Q: The target is a phage tail protein from Maricaulis, or possibly one domain of it: MKHFFATLAVGLCAMVGTTQSAGAQTHAYLGQVMTTAAQFCPRNWVPMHGQLMAVSTNAALHSLLGNRYGGDNVNTFRLPDTRGRAVLDAGNSPGRMSIRQGQAGEIGGGTGDTGGALATPTLALLNCIAVRGEFPTRN

The starting design is a 66-residue minibinder: DGPIDFSDEEKDKLYEKYGVDEDQYEAYEMEDGDILVAFNDDSLSPEQILSLVKDIKKMYRERQAQ

Folding the sequences together gives this model.
Amino acid sequence: MKHFFATLAVGLCAMVGTTQSAGAQTHAYLGQVMTTAAQFCPRNWVPMHGQLMAVSTNAALHSLLGNRYGGDNVNTFRLPDTRGRAVLDAGNSPGRMSIRQGQAGEIGGGTGDTGGALATPTLALLNCIAVRGEFPTRN
Amino acid sequence: DGPIDFSDEEKDKLYEKYGVDEDQYEAYEMEDGDILVAFNDDSLSPEQILSLVKDIKKMYRERQAQ
Repeated sequence: MKHFFATLAVGLCAMVGTTQSAGAQTHAYLGQVMTTAAQFCPRNWVPMHGQLMAVSTNAALHSLLGNRYGGDNVNTFRLPDTRGRAVLDAGNSPGRMSIRQGQAGEIGGGTGDTGGALATPTLALLNCIAVRGEFPTRN
Repeated sequence: DGPIDFSDEEKDKLYEKYGVDEDQYEAYEMEDGDILVAFNDDSLSPEQILSLVKDIKKMYRERQAQ
């Protein structure tokens, strides 16, 4: 009879270790893109307005972007400029056009048809790029 | 917090030294206390850009030290 009460008390203490404070901070990866409805980018983010940047003070970001978006790739590089542009996935798709990262284009542009004759409704939001953050490792 | 606002005196100093108007540059304070400087103009040489970055960071530090 006495051993039953001691065993039950020990069993109840085994659940104490399940409380974990969920204080996870999600830091952006350097070069990560996000879209916001706010009127400004959060701290550590800059609007994607094609700004010219010094390589010497932004070496890690430069190693990720190169000169794909502009700059001389030695002393300067540019951020992407998404103003007035839809973002498109880059890559070589079998049986379709090859799209390189940083390649600019227009909806219906370059086809020679009436691609501009059908308006596509759009809504402008603010695109931001992380200029500080964890360096993304390649898999 | 958006870009750093510069005083008229600070803007005038940059204009006199580099010929840049307030629309040609932006500065942001990062969480680590660093100042990120970005440029909206194609006419600046790499040498001017490097000097501008240095001077803008210096001006902001002097403002914070008053």

Where does it sit?

A: Against target strands carrying V46, L52 and M53, and loops carrying R43, N44 and R132. All structures and binding effects here are computed predictions, not experimental findings.

Q: Round 1 makes the binder mutations A38V, P46R, L50H and V53L. A38 rests on target Q51 and P46 on target N75, while the other two graze the target around A54. What happens?

A: The variant is predicted to bind worse. V38 adds target M53, but H50 has no stable contact and binder I49 loses its packing with target L52. No single mutation can be blamed.

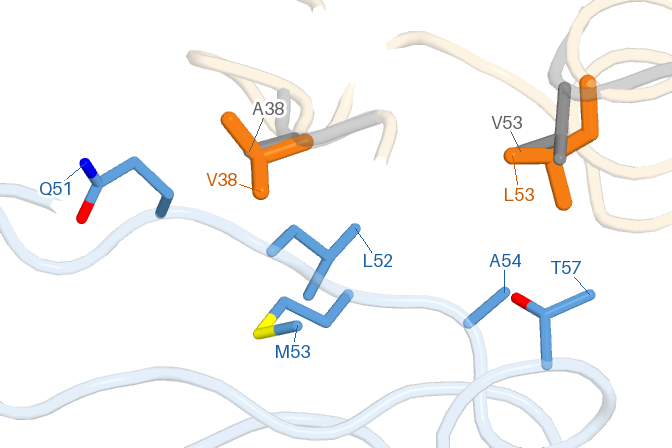
A38V and V53L near target Q51, M53 and A54, with old side chains gray, new ones orange and target residues blue. Throughout, dashed lines are the polar contacts of just the one model drawn; a bond that most other predictions lack is treated as absent in the text.

Q: Round 2 tries D1P, Y15K, Y25F and L50N. D1 forms a salt bridge with target R43, L50 brushes target A54 and S56, and neither tyrosine has a lasting contact.

A: Predicted binding is about the same, so the start remains the working design. P1 lies against target F40, P42 and R43, and N50 hydrogen-bonds to target S56, perhaps offsetting the lost bridge.

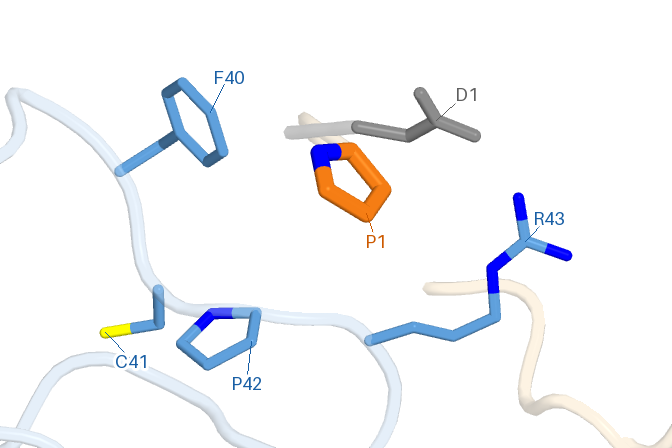
D1P beside target F40, P42 and R43.

Q: Round 3 is F39V alone. F39 meets target L52 through both its ring and a backbone hydrogen bond.

A: This is predicted to bind worse. Valine keeps the backbone bond but loses the packing, probably because it is too short.

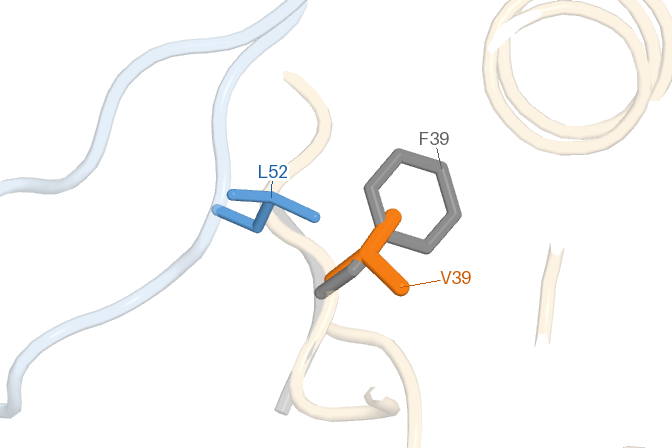
F39V beside target L52.

Q: What about round 4, with D1E, D34A, A38D and L50Y? The aspartates pair with target R43 and R132, A38 meets target Q51, and L50 skims the surface.

A: It is predicted to bind far worse. No reliable pose emerges, so contacts cannot explain the result.

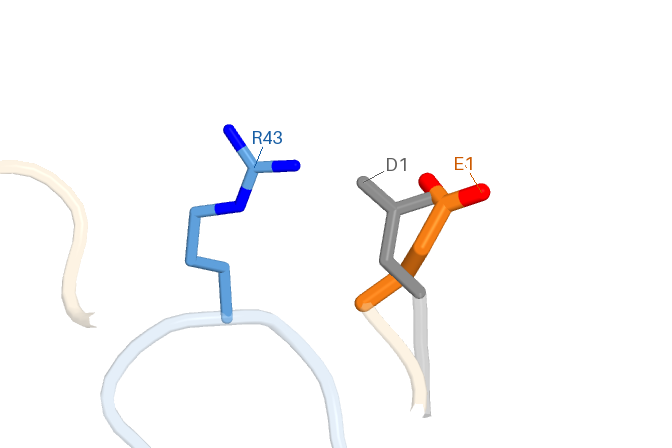
D1E near target R43, with the variant laid onto the earlier design's pose.

Q: Round 5 brings G2Q, Y28R, E31Q and L50D. Y28 covers target V46 and P47, E31 lies against target R43 and hydrogen-bonds to N44, and G2 and L50 touch little.

A: The prediction is far worse binding. Q31 keeps the hydrogen bonds and D50 gains one to target S56, but R28 hardly reaches the tyrosine's partners. Uncovering that nonpolar patch may contribute.

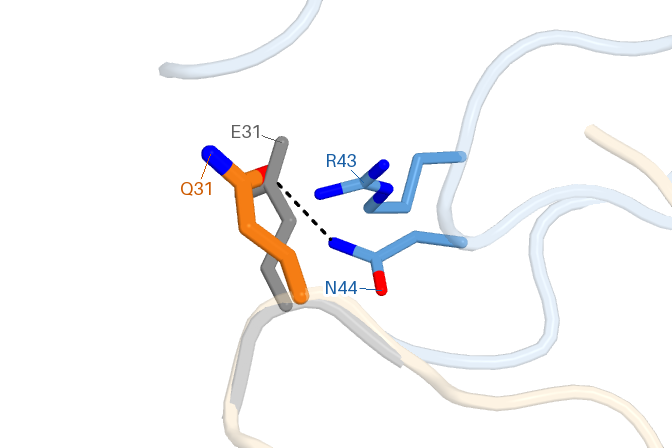
E31Q beside target R43 and N44.

Q: Round 6 combines G2P, L36V, N40R and V53I. G2 has no stable contact, L36 sits on target M53 and V131, N40 grazes target Q51, and V53 grazes target A54 and T57.

A: This set is predicted to bind better and becomes the working design. P2 settles on target F40, and binder D1 gains a backbone hydrogen bond with target C41. That anchoring may outweigh V36 losing target M53 and R40 approaching the like-charged target R83, though no mutation is isolated.

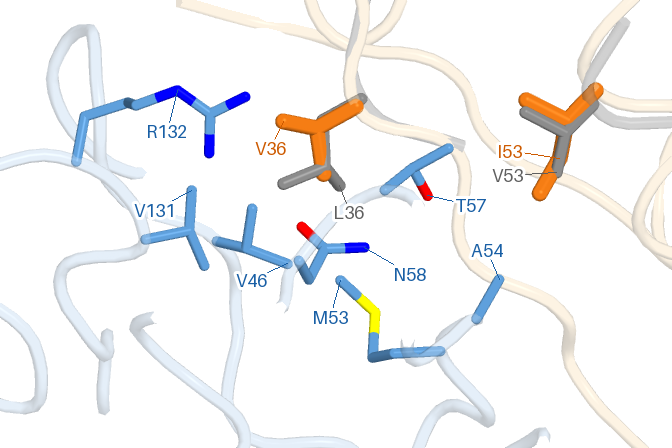
L36V and V53I near target M53, A54, T57 and V131.

Q: Round 7 is I49Y. The isoleucine lightly touches target L52, A54 and T76.

A: It is predicted to bind far worse. Y49 presses on target L52 while binder F39 loses its packing there, suggesting that the two rings compete for space.

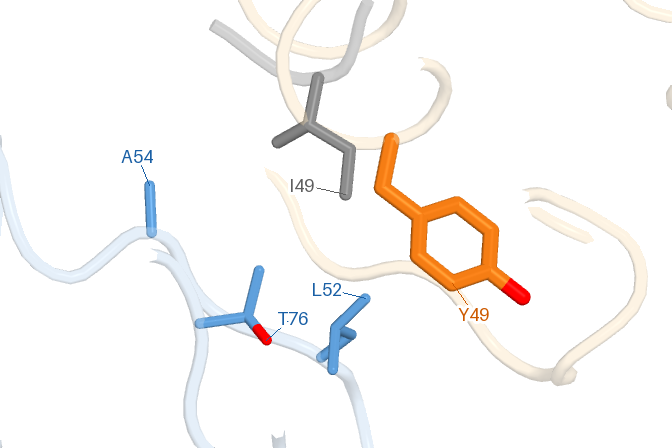
I49Y among target L52, A54 and T76.

Q: Round 8 has E29N, D34E, F39L and L50G. D34 pairs with target R132, F39 lies on target L52, and the others make only glancing contact.

A: Worse binding is predicted. E34 loses the salt bridge, and L39 keeps only the backbone bond. Either loss could matter, as could glycine loosening the binder's helix.

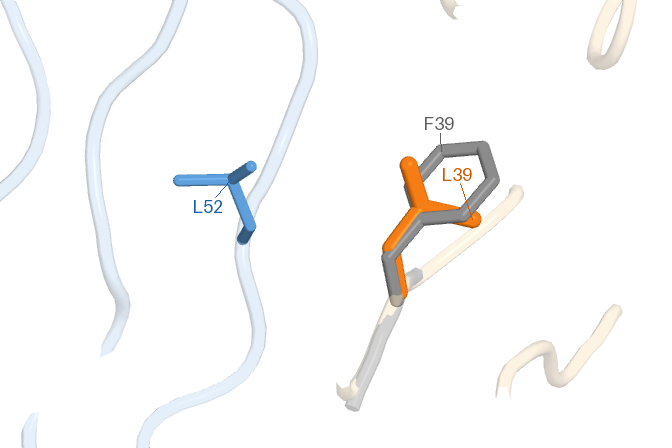
F39L beside target L52.

Q: And Q64K in round 9? Q64 has no steady partner on the target.

A: Predicted binding is essentially unchanged, and the mutation is not kept. K64 finds no partner either, which probably explains it.

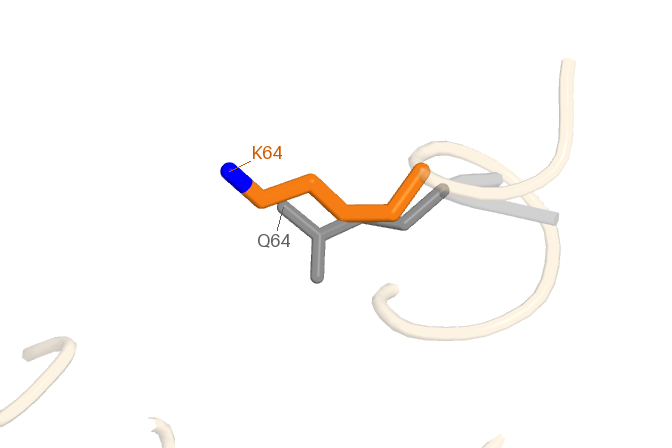
Q64K, with no target residue close enough to draw.

Q: Round 10 tries D32Q, V37L, A38I and L50W. In the working design, D32 pairs with target R132, A38 meets target Q51, and V37 and L50 skim the surface.

A: The variant is predicted to bind far worse. I38 adds target M53 and W50 leans on target S56, but Q32 loses the salt bridge. That loss, or crowding by larger side chains, may be responsible.

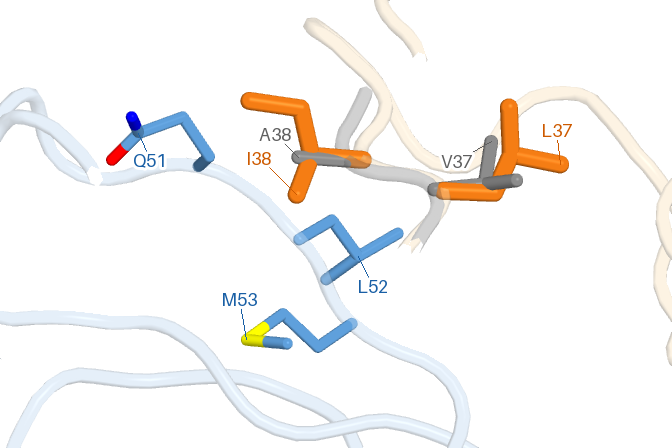
A38I and V37L near target Q51, L52 and M53.

Q: Round 11 makes D1Y, E29Y, D34E and D41Y. D1 holds target C41 and R43, D34 pairs with target R132, E29 brushes target R43, and D41 brushes target L52 and R78.

A: Together they are predicted to bind worse. E34 keeps its bridge this time, while Y1 trades its bridge for a hydrogen bond. The other tyrosines gain nothing, and removing negative charges near target arginines may cost something.

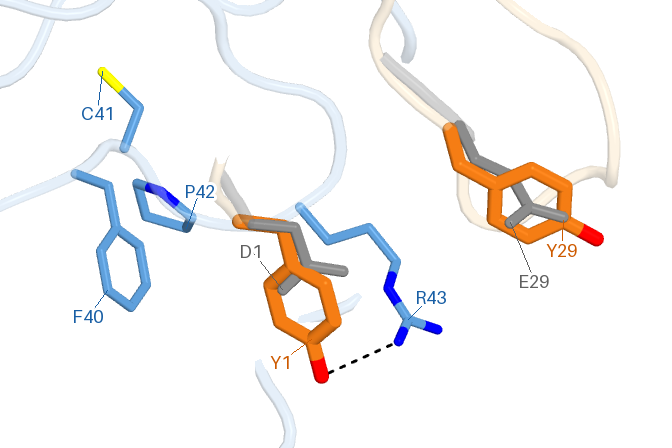
D1Y and E29Y near target F40, C41 and R43.

Q: Round 12 combines A38S, R40G, I49Y and K57D. A38 meets target Q51, R40 is near target R83, I49 grazes target L52, and K57 has no stable contact.

A: Binding is predicted to be far worse. Y49 hydrogen-bonds to the backbone of target L52 and nestles against L52, M53 and T76, yet binder F39 again loses its packing. The new contacts apparently cannot compensate.

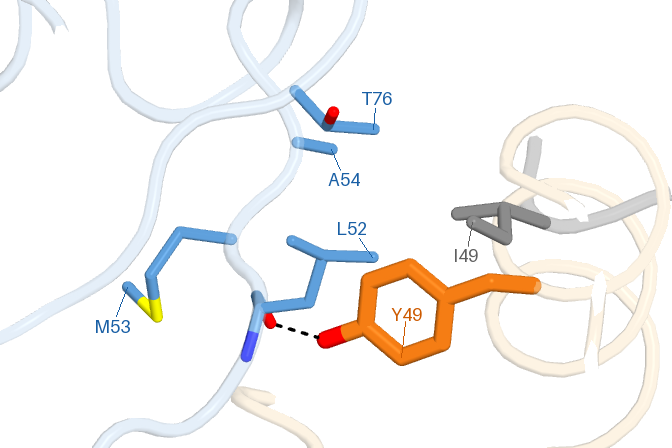
I49Y among target L52, M53, A54 and T76.

Q: Round 13 is D1S alone. D1 has its backbone bond to target C41, plus packing and a salt bridge with target R43.

A: It is predicted to bind better, and S1 joins the working design. Serine keeps the backbone bond and packing, and hydrogen-bonds to target R43. The charge seems dispensable, and a small polar group may simply fit better.

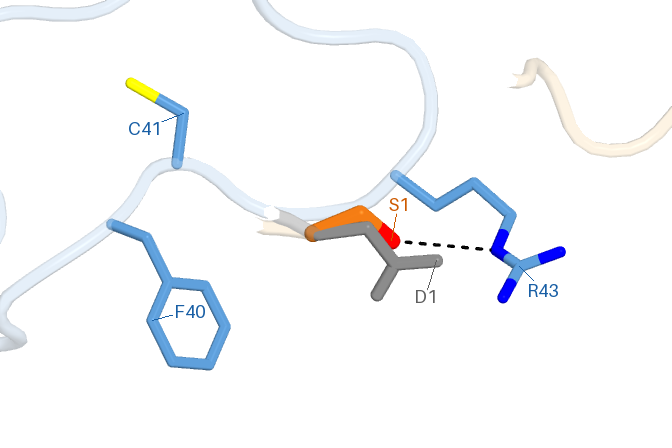
D1S beside target F40, C41 and R43.

Q: Round 14 brings Y15K, F39V, D41S and Q64K. F39 lies on target L52, D41 brushes target L52 and R78, and the others lack lasting contacts.

A: This one is predicted to bind far worse. V39 loses the ring's packing, a likely cause, despite gains elsewhere such as a hydrogen bond from binder R40 to target H49.

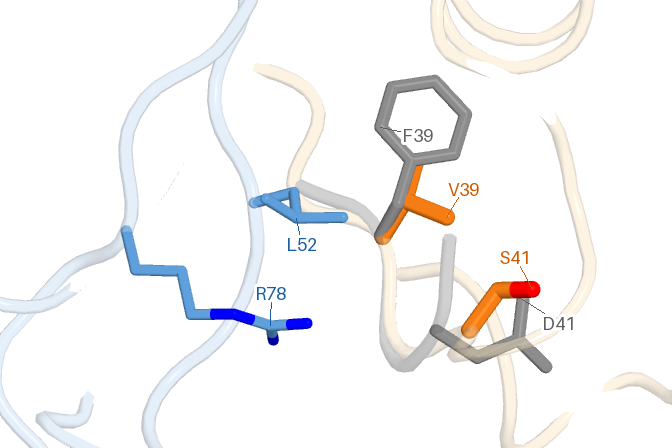
F39V and D41S near target L52 and R78.

Q: Round 15 puts F39V alone into the current working design, where the ring still rests on target L52.

A: Far worse binding is predicted. V39 retains just the backbone bond, and binder P46 loses its packing with target N75. Contacts gained elsewhere do not appear to replace the ring.

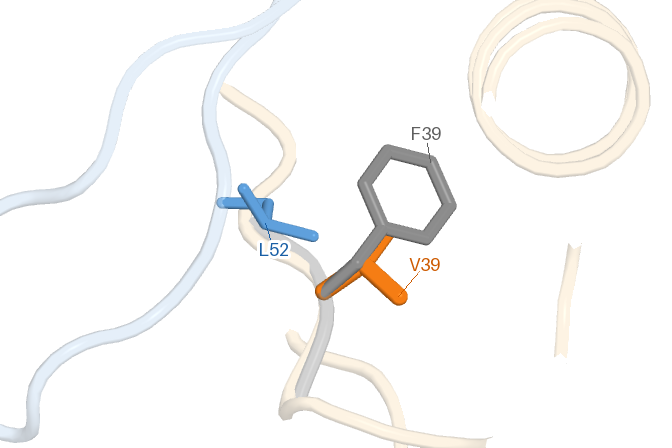
F39V next to target L52.

Q: Round 16 tries E26R, E31Y, R40N and L50V. E26 hydrogen-bonds to target Q51 and E31 to target N44, R40 is near target R83, and L50 touches little.

A: The set is predicted to bind worse. R26 loses its contact, and Y31 keeps the packing and backbone bond but not the side-chain hydrogen bond. These losses may outweigh any relief of repulsion by R40N.

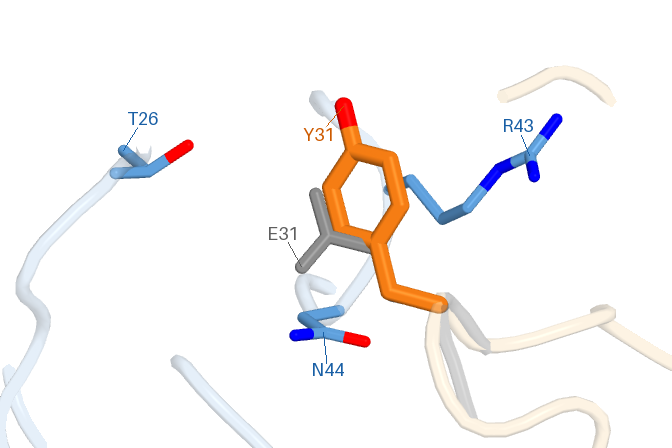
E31Y near target T26, R43 and N44.

Q: Round 17 is P46S. The proline, in the binder's second helix, rests on target N75.

A: It is predicted to bind worse. S46 touches the same residue, so the contacts offer no explanation, though proline's rigidity may help.

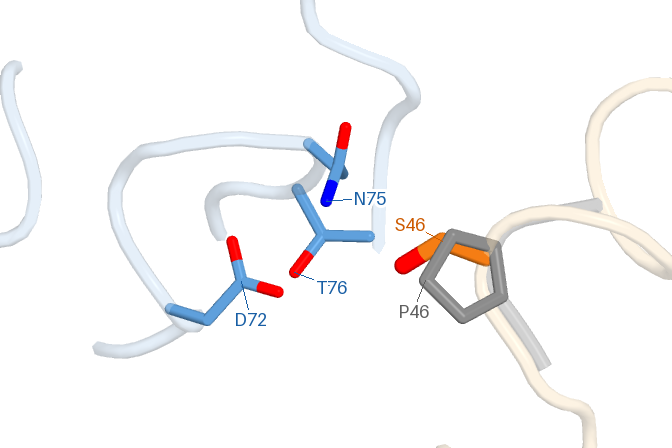
P46S near target D72, N75 and T76.

Q: Which design comes out best overall?

A: The one carrying D1S, G2P, L36V, N40R and V53I, which is predicted to bind better than the start and has a confidently modelled interface: SPPIDFSDEEKDKLYEKYGVDEDQYEAYEMEDGDIVVAFRDDSLSPEQILSLIKDIKKMYRERQAQ

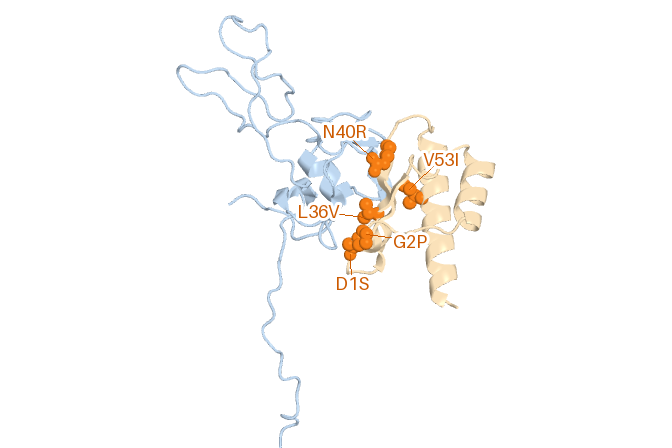
The final complex, with the target pale blue, the binder pale orange and side chains that differ from the start as orange spheres.

Q: What does this target want from a binder?

A: The predictions most clearly favor phenylalanine at binder position 39, holding target L52 by ring and backbone. They also prefer small, polar serine over aspartate at position 1, beside target C41 and R43, and proline over serine at 46.

Less certainly, since these positions change only in groups, they favor proline at 2 against target F40, an aromatic ring at 28 over target V46 and P47, hydrogen-bonding glutamates at 26 and 31, and acidic residues facing target R132. They argue against shrinking F39 or placing tyrosine at 49, where new contacts seem to come at that ring's expense.